The target is invasion protein B homolog BruAb1_0366, from Brucella abortus biovar 1.

Target sequence: ASLPGGASTLQETYQDWTVSCQSQKDTTACVMRQEQSSAQTGQRVLTAELRNVAGGKVDGVLLMPFGLDLAKGASLKIDDTAGPNLTFSTCLPQGCLAPVSFDAKQVAALKSGTNINVTTTALSPSQPVAFKISLKGFGAALDRIQALTK

Starting nanobody, numbered sequentially along its chain: EVQLVESGGGVVQPGGSLRLSCAASGFTFSKYAMYWYRQAAGIERELIASIRSRGPPQYVDSVKGRFTISRDNSENTMYLQMNSLRAEDTGLYYCAKSKNEDPTGESLLDYLLLVWGQGTLVTVSS

In silico complex, binder last:
Amino acid sequence: ASLPGGASTLQETYQDWTVSCQSQKDTTACVMRQEQSSAQTGQRVLTAELRNVAGGKVDGVLLMPFGLDLAKGASLKIDDTAGPNLTFSTCLPQGCLAPVSFDAKQVAALKSGTNINVTTTALSPSQPVAFKISLKGFGAALDRIQALTK
Amino acid sequence: EVQLVESGGGVVQPGGSLRLSCAASGFTFSKYAMYWYRQAAGIERELIASIRSRGPPQYVDSVKGRFTISRDNSENTMYLQMNSLRAEDTGLYYCAKSKNEDPTGESLLDYLLLVWGQGTLVTVSS
Repeated sequence: ASLPGGASTLQETYQDWTVSCQSQKDTTACVMRQEQSSAQTGQRVLTAELRNVAGGKVDGVLLMPFGLDLAKGASLKIDDTAGPNLTFSTCLPQGCLAPVSFDAKQVAALKSGTNINVTTTALSPSQPVAFKISLKGFGAALDRIQALTK
Repeated sequence: EVQLVESGGGVVQPGGSLRLSCAASGFTFSKYAMYWYRQAAGIERELIASIRSRGPPQYVDSVKGRFTISRDNSENTMYLQMNSLRAEDTGLYYCAKSKNEDPTGESLLDYLLLVWGQGTLVTVSS
């Protein structure tokens, strides 16, 4: 598939989600991304990067800030419904990665939901740390990715 | 079977140099991005340098100007030249291979599901 107008890149914003695509040799790859920053410091707090996968699934990665107890992983809820539990993978200069996968049923919940609630644990002192990932625009962004990668 | 074998680690004084190698087999080496990670005691494995088939190598700030990543596609080998070594460079150094061919490096997904070597130990002490 090609991007509109034969462009090599595309970036579109759907409320709280940004779709980014790159085209190489008629192959188009797209992700949808949400980046949260501290209003106080301007520092990135959390980045979610997701992609469409066959069978109505979505997978991707959360980039989370340093200072978390990585051995305890992260727990997700889609609003009030239990989602996957995550294990941290490796760390980049910007933070540590936790891969995530959503099956088709969970994707339906994401399209109709309001937030993904992420619970982690701070390393010192050990205590819960929560993040919210907005689902405003999630459905439109995912639909766009599906249209662009057909 | 994909195999990555690191070598070249050792003990060196601060300010010294080492050259690490990563011998690769079981895949078309030239089509994949290759990475060096390091792991100090008690710390998670962290990316330090990356190299794709084309385009410039990339480095984290703590090693820029001191370390040079390179690859020899005819020998299926990646290298890390480490100069001006410091005590904080002590750790186990791993090479890693991208999951997919020719990643751009612009997606966080490019850094998941990596294939790892066994690691080679670098100790910087006086």

Every structure and binding effect described here is a computational prediction, not a measurement.

## Variant 1: positions 104, 106, 107 and 111

The binder's CDR3 loop takes aspartate in place of Thr104, glutamine in place of Glu106, isoleucine in place of Ser107 and histidine in place of Tyr111. This scores below the starting design, which remains the incumbent, or best so far. Neither docks reliably enough for contacts to explain why.

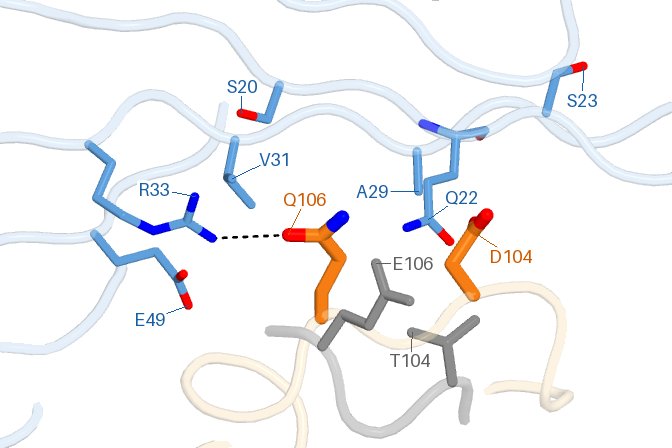
Gln106 and Asp104 near target Gln22, Arg33 and Glu49, with old side chains gray, new ones orange and target residues blue. Here and below, any dashes link polar atoms that lie close in one sampled model; the discussion ignores those that don't recur across predictions.

## Variant 2: position 111

Alone, histidine in place of Tyr111 is predicted to be harmless but no help, so tyrosine stays. Docking remains uncertain, though the result suggests that the previous loss involves the other substitutions.

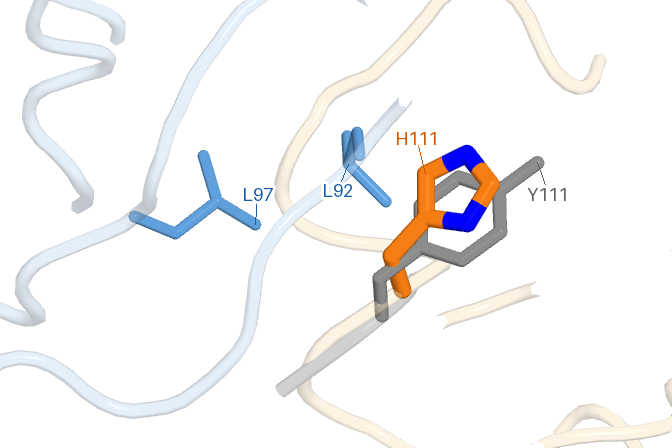
His111 beside target Leu92 and Leu97.

## Variant 3: positions 29, 106, 111 and 112

With isoleucine in place of Phe29 in CDR1, aspartate in place of Glu106 and valine in place of both Tyr111 and Leu112, computed binding goes down. There is still no dependable interface to interpret.

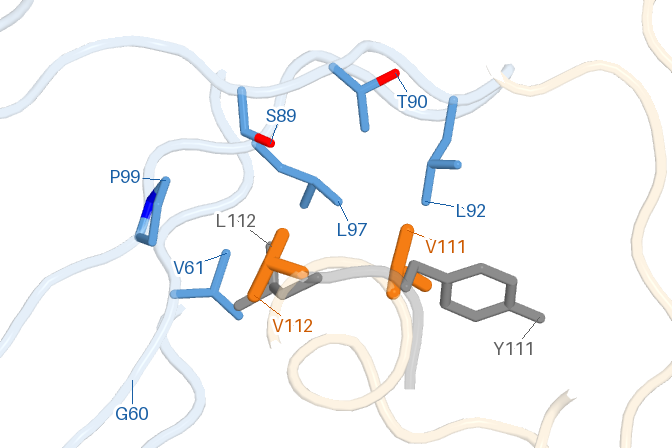
Val111 and Val112 near target Val61, Leu92 and Leu97.

## Variant 4: positions 100 and 105

Arginine in place of Asn100 and glutamate in place of Gly105, both in CDR3, are together expected to enhance affinity. This becomes the incumbent.

The binder now adopts a defined position, yet Arg100 only grazes target Gln22 and Ala29, and Glu105 brushes target Gln11, Ser20 and Gln22. Replacing a flexible glycine may steady the loop, but neither substitution is tested alone.

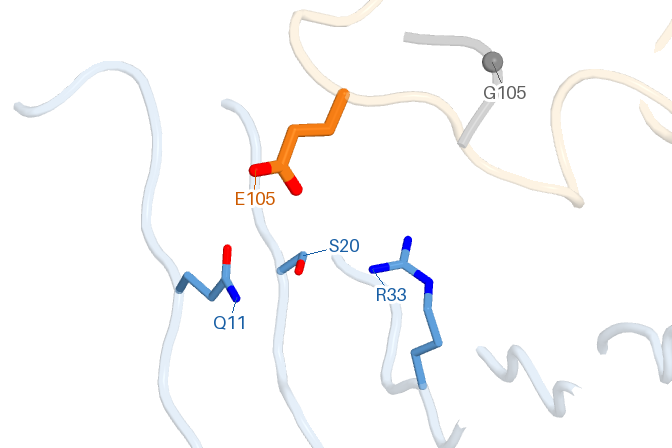
Glu105 near target Gln11, Ser20 and Arg33, with the old binder overlaid on the new pose.

## Variant 5: positions 108, 109, 111 and 113

This variant has tyrosine in place of Leu108, lysine in place of Leu109, alanine in place of Tyr111 and aspartate in place of Leu113. It scores far below the incumbent and no longer docks convincingly.

In the incumbent, Leu108 nestles against target Thr47, Glu49, Val61 and Leu63, Leu109 against target Arg51 and Gly60, and Tyr111 against target Leu92. Rewriting this largely nonpolar stretch probably removes the main anchor.

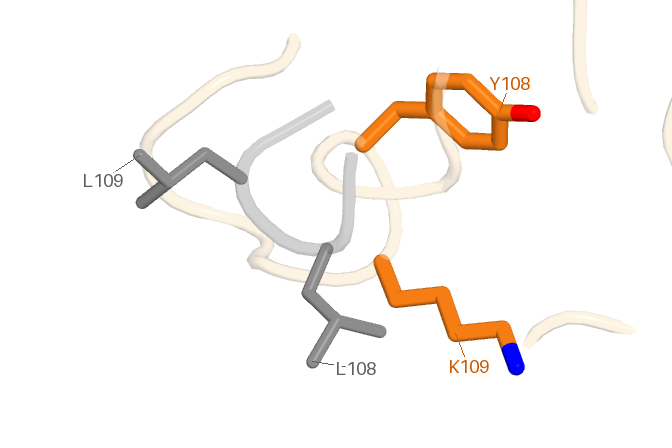
Tyr108 and Lys109, with the old binder overlaid and no target residue close enough to draw.

## Variant 6: positions 107 and 108

Glutamate in place of Ser107 and asparagine in place of Leu108 are predicted to be very harmful. Docking again becomes uncertain. The incumbent's Ser107 hydrogen-bonds to target Glu49, which another glutamate could repel, and polar asparagine seems ill suited to leucine's hydrophobic niche.

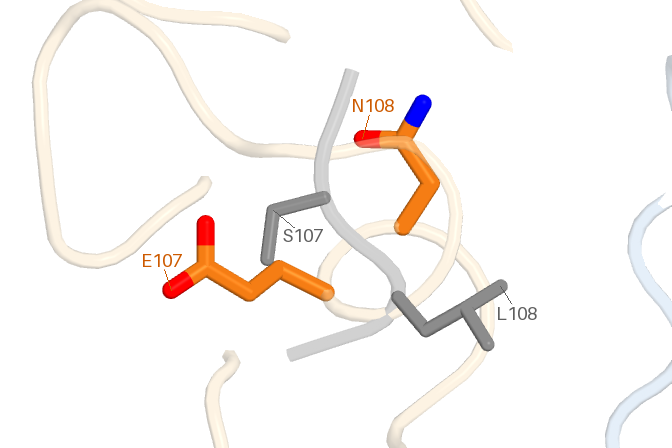
Glu107 and Asn108, with the old binder overlaid and no target residue in drawing range.

## Variant 7: positions 107 and 111

Arginine in place of Ser107 and histidine in place of Tyr111 leave computed binding about level, and neither is kept.

Arginine trades serine's bond to target Glu49 for hydrogen bonds to the backbone of target Ser20 and Ala29, plus contact with Val31. The nearby positive charge of target Arg33 may offset those gains. Histidine preserves the ring contact with target Leu92.

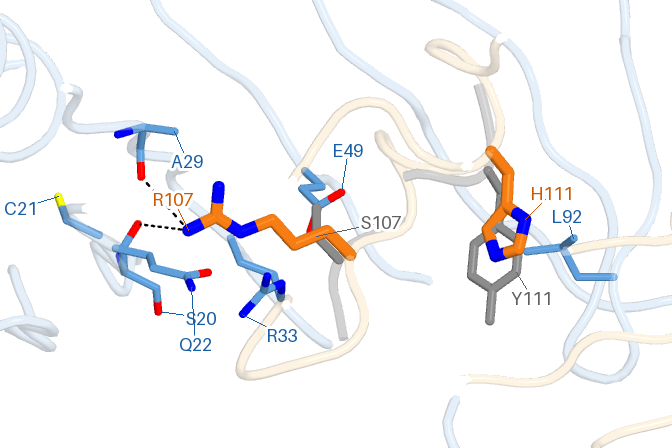
Arg107 and His111 with target Ser20, Ala29, Arg33 and Leu92.

## Variant 8: position 104

Methionine in place of Thr104 scores about the same as the incumbent, which stays. The backbone still bonds to target Gln22, and the longer side chain lies against target Ser8, Thr9 and Gln22. However, binder Ser107 and Leu109 lose hydrogen bonds to target Glu49, possibly cancelling the benefit.

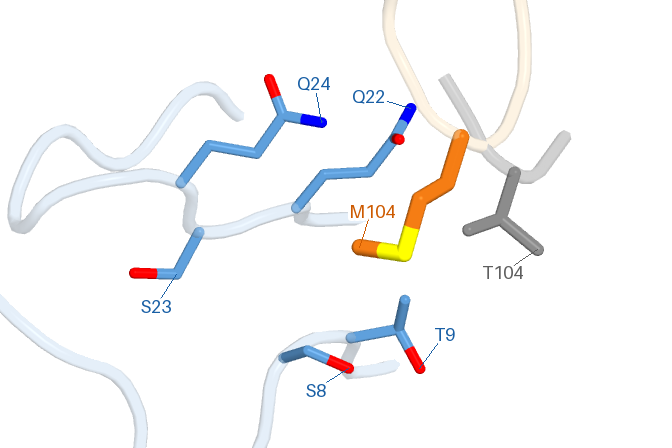
Met104 beside target Ser8, Thr9 and Gln22.

## Variant 9: position 106

With tryptophan in place of Glu106, the nanobody is predicted to bind slightly worse. Either residue merely skims target Arg33, so the large ring apparently finds little surface to cover. Framework contacts appear elsewhere, but the same bonds to target Glu49 disappear.

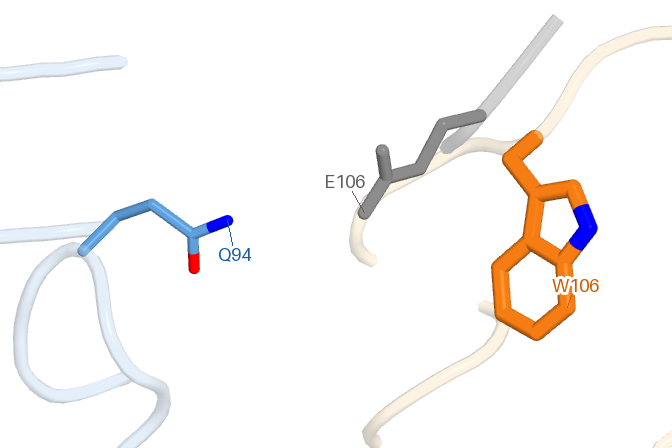
Trp106 with target Gln94.

## Variant 10: positions 100 and 104 to 106

Next come asparagine in place of both Arg100 and Thr104, proline in place of Glu105 and glycine in place of Glu106. Computed binding goes down sharply, and no reliable docking remains.

Apart from Thr104's backbone bond to target Gln22, the replaced residues make only light contact. Rigid proline beside flexible glycine may disturb the loop's shape.

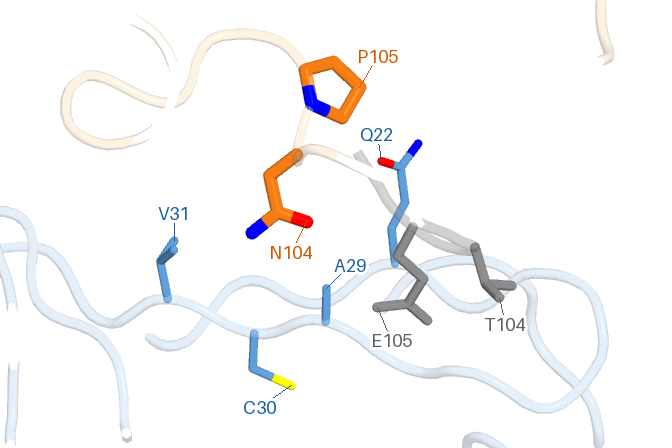
Asn104 and Pro105 near target Gln22, Ala29 and Val31, with the old binder overlaid.

## Variant 11: position 112

Valine in place of Leu112 is expected to enhance affinity greatly, making this the incumbent.

The smaller side chain still rests on target Val61 and Pro99 but gives up Leu97. Elsewhere, framework residues Tyr37 and Glu44 meet target Thr90 and Leu70, and binder Glu101 forms a salt bridge with target Lys25. The gain may come from how the whole nanobody settles.

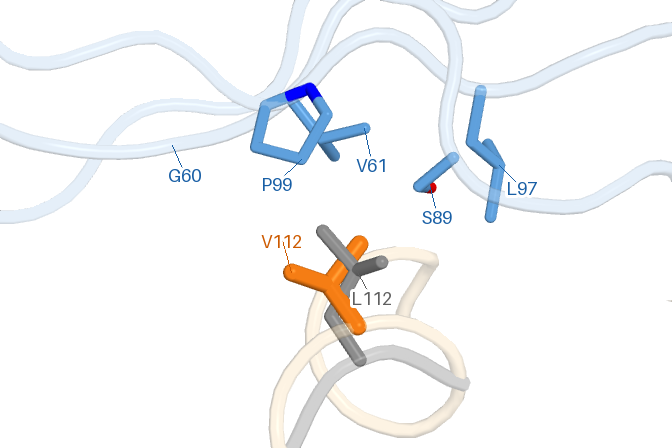
Val112 with target Val61, Leu97 and Pro99.

## Variant 12: positions 57, 104, 112 and 113

Threonine in place of Pro57 in CDR2 joins serine in place of Thr104, leucine in place of Val112 and glutamate in place of Leu113. The combination scores above the incumbent and replaces it.

Where Leu113 hardly reaches target Arg51, glutamate makes a salt bridge, a plausible source of the gain. Ser104 hydrogen-bonds to target Gln22, the restored Leu112 regains target Leu97, and position 57 makes no lasting contact. Their contributions cannot be separated.

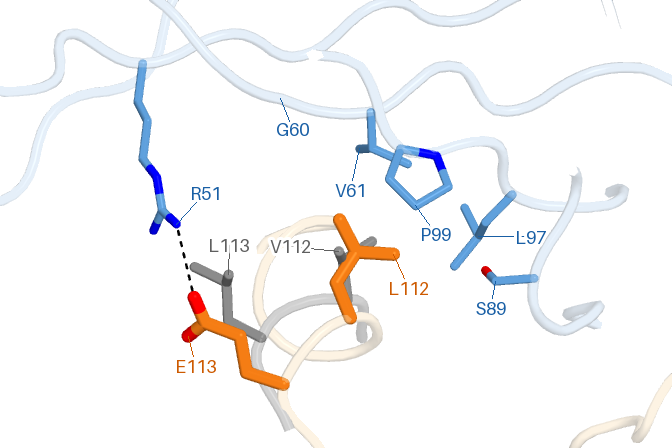
Leu112 and Glu113 with target Arg51, Val61 and Leu97.

## Variant 13: positions 103 and 105

Asparagine in place of Pro103 and histidine in place of Glu105 are expected to reduce affinity severely.

Asparagine turns faint contacts with target Gln22 and Gln24 into hydrogen bonds, but position 105 loses its backbone bond to Gln22. Binder Tyr37, Glu44 and Arg45 also release target Thr90, Leu70 and Cys91, respectively. Losing that framework grip probably outweighs the new bonds.

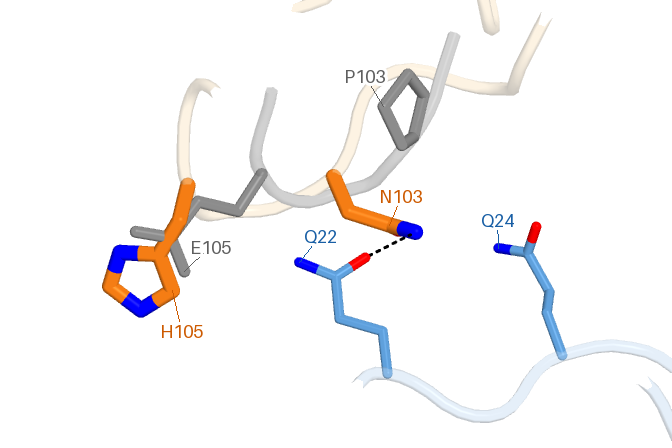
Asn103 and His105 beside target Gln22 and Gln24.

## Variant 14: positions 105 and 108

Given leucine in place of Glu105 and arginine in place of Leu108, the design is predicted to bind far worse.

Leu105 adds packing around target Ala29 and Val31. Arg108, though, loses target Thr47 and Val61 and brings its positive charge near target Arg33. The binder shifts, and the same framework contacts break. Arginine is the likelier culprit, although it is not tested alone.

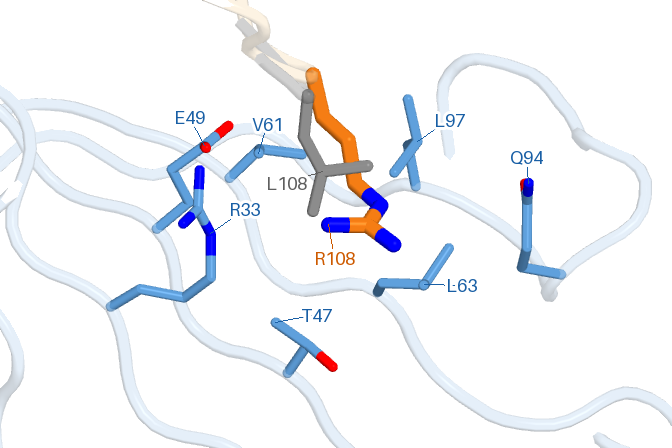
Arg108 among target Arg33, Thr47, Glu49, Val61 and Leu63.

## Variant 15: position 55

Arginine in place of Gly55, in CDR2, is predicted to be helpful and is carried forward in the new incumbent. Neither residue touches the target consistently, so the contacts do not explain the gain.

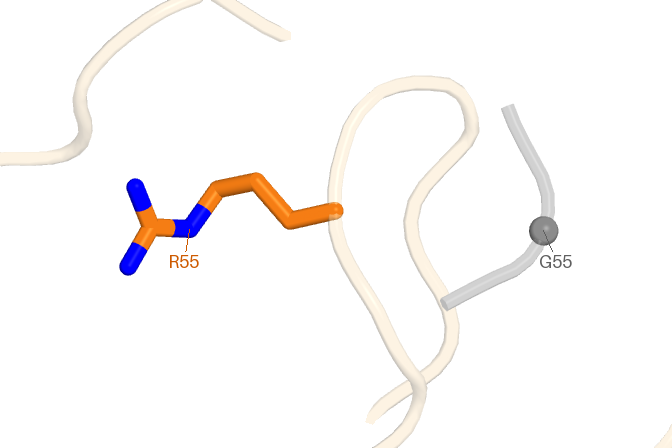
Arg55, with the old binder overlaid and no target residue near enough to show.

## Variant 16: positions 103 and 105

Threonine in place of Pro103 and phenylalanine in place of Glu105 leave computed binding essentially unchanged, so the incumbent stands.

Threonine gains a hydrogen bond to target Gln22, and phenylalanine lies along target Ser20, Cys21 and Gln22. Binder positions 104 and 105 lose their bonds to Gln22, suggesting an even trade.

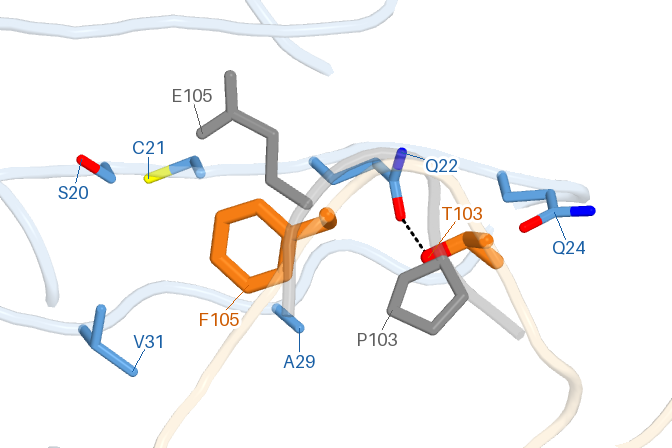
Thr103 and Phe105 near target Ser20, Cys21 and Gln22.

## Variant 17: positions 105 and 111

Phenylalanine in place of both Glu105 and Tyr111 scores far below the incumbent.

Phe105 sits as in the previous variant and Phe111 retains target Leu92, but binder Tyr37 loses target Thr90. Since histidine is tolerated at 111 in earlier designs, a polar group on that ring may matter. The contacts do not clearly account for so large a drop.

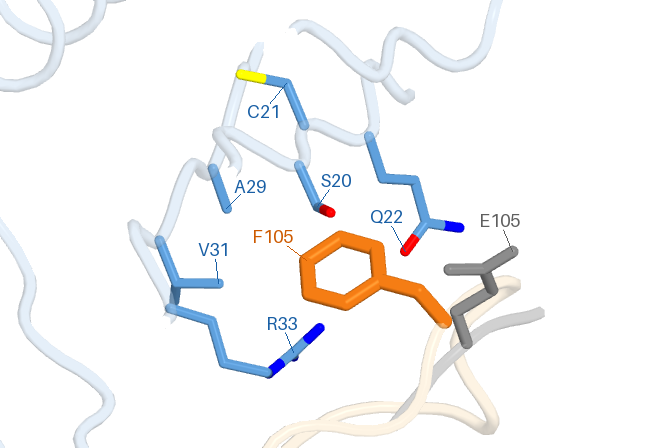
Phe105 beside target Ser20, Cys21 and Gln22.

## Variant 18: positions 104 and 107

Asparagine in place of Ser104 and lysine in place of Ser107 are predicted to be harmful. Binder positions 104 and 105 lose their hydrogen bonds to target Gln22. Lysine, like serine, only brushes target Val31, Arg33 and Glu49, apparently offering little in return.

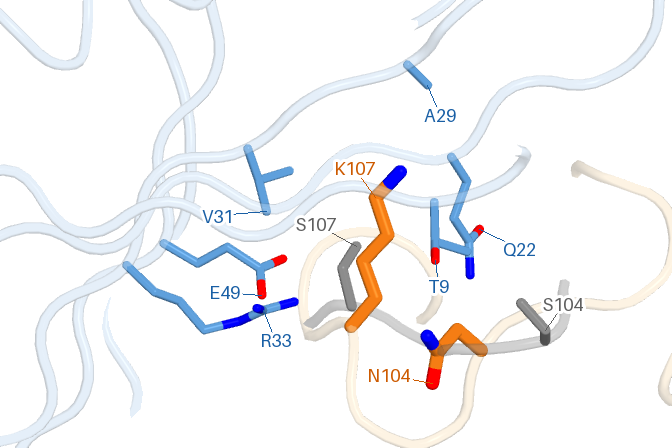
Asn104 and Lys107 with target Gln22, Arg33 and Glu49.

## What the target wants

The best design overall is variant 15, predicted to bind far better than the start. Its new residues are Arg55, Thr57, Arg100, Ser104, Glu105 and Glu113.

Final sequence: EVQLVESGGGVVQPGGSLRLSCAASGFTFSKYAMYWYRQAAGIERELIASIRSRRPTQYVDSVKGRFTISRDNSENTMYLQMNSLRAEDTGLYYCAKSKREDPSEESLLDYLELVWGQGTLVTVSS

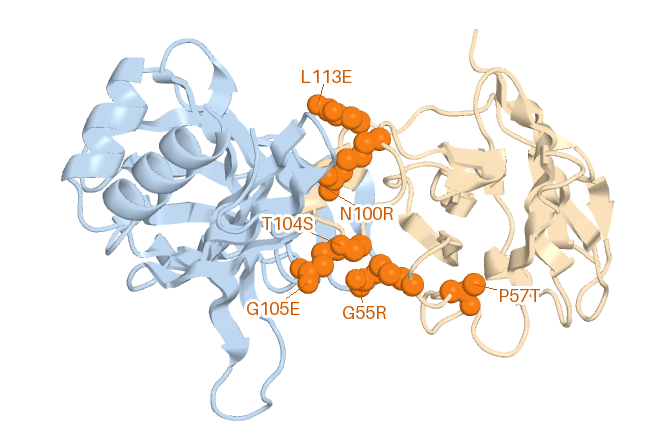
The final complex, with the target pale blue, the binder pale orange and substituted side chains as orange spheres.

The predictions favor a hydrophobic CDR3 stretch against the target's strands: leucine at 108 on target Val61 and Leu63, leucine at 109, tyrosine at 111 on target Leu92, and leucine or valine at 112 on target Val61 and Pro99.

Around that core, they favor glutamate at 113 opposite target Arg51, and a small hydroxyl side chain at 104 in a loop that hydrogen-bonds to target Gln22. Binder Arg100 and Glu105 are favored as a pair, and Arg55 for no evident contact.

The framework shares the interface. Binder Tyr37 and Trp116 meet target Thr90, Glu44 meets target Leu70, and Arg45 and Leu47 pair backbones with target Cys91.

The predictions argue against combinations that put polar or charged residues at 108, place proline and glycine at 105 and 106, or gain loop contacts at the framework's expense.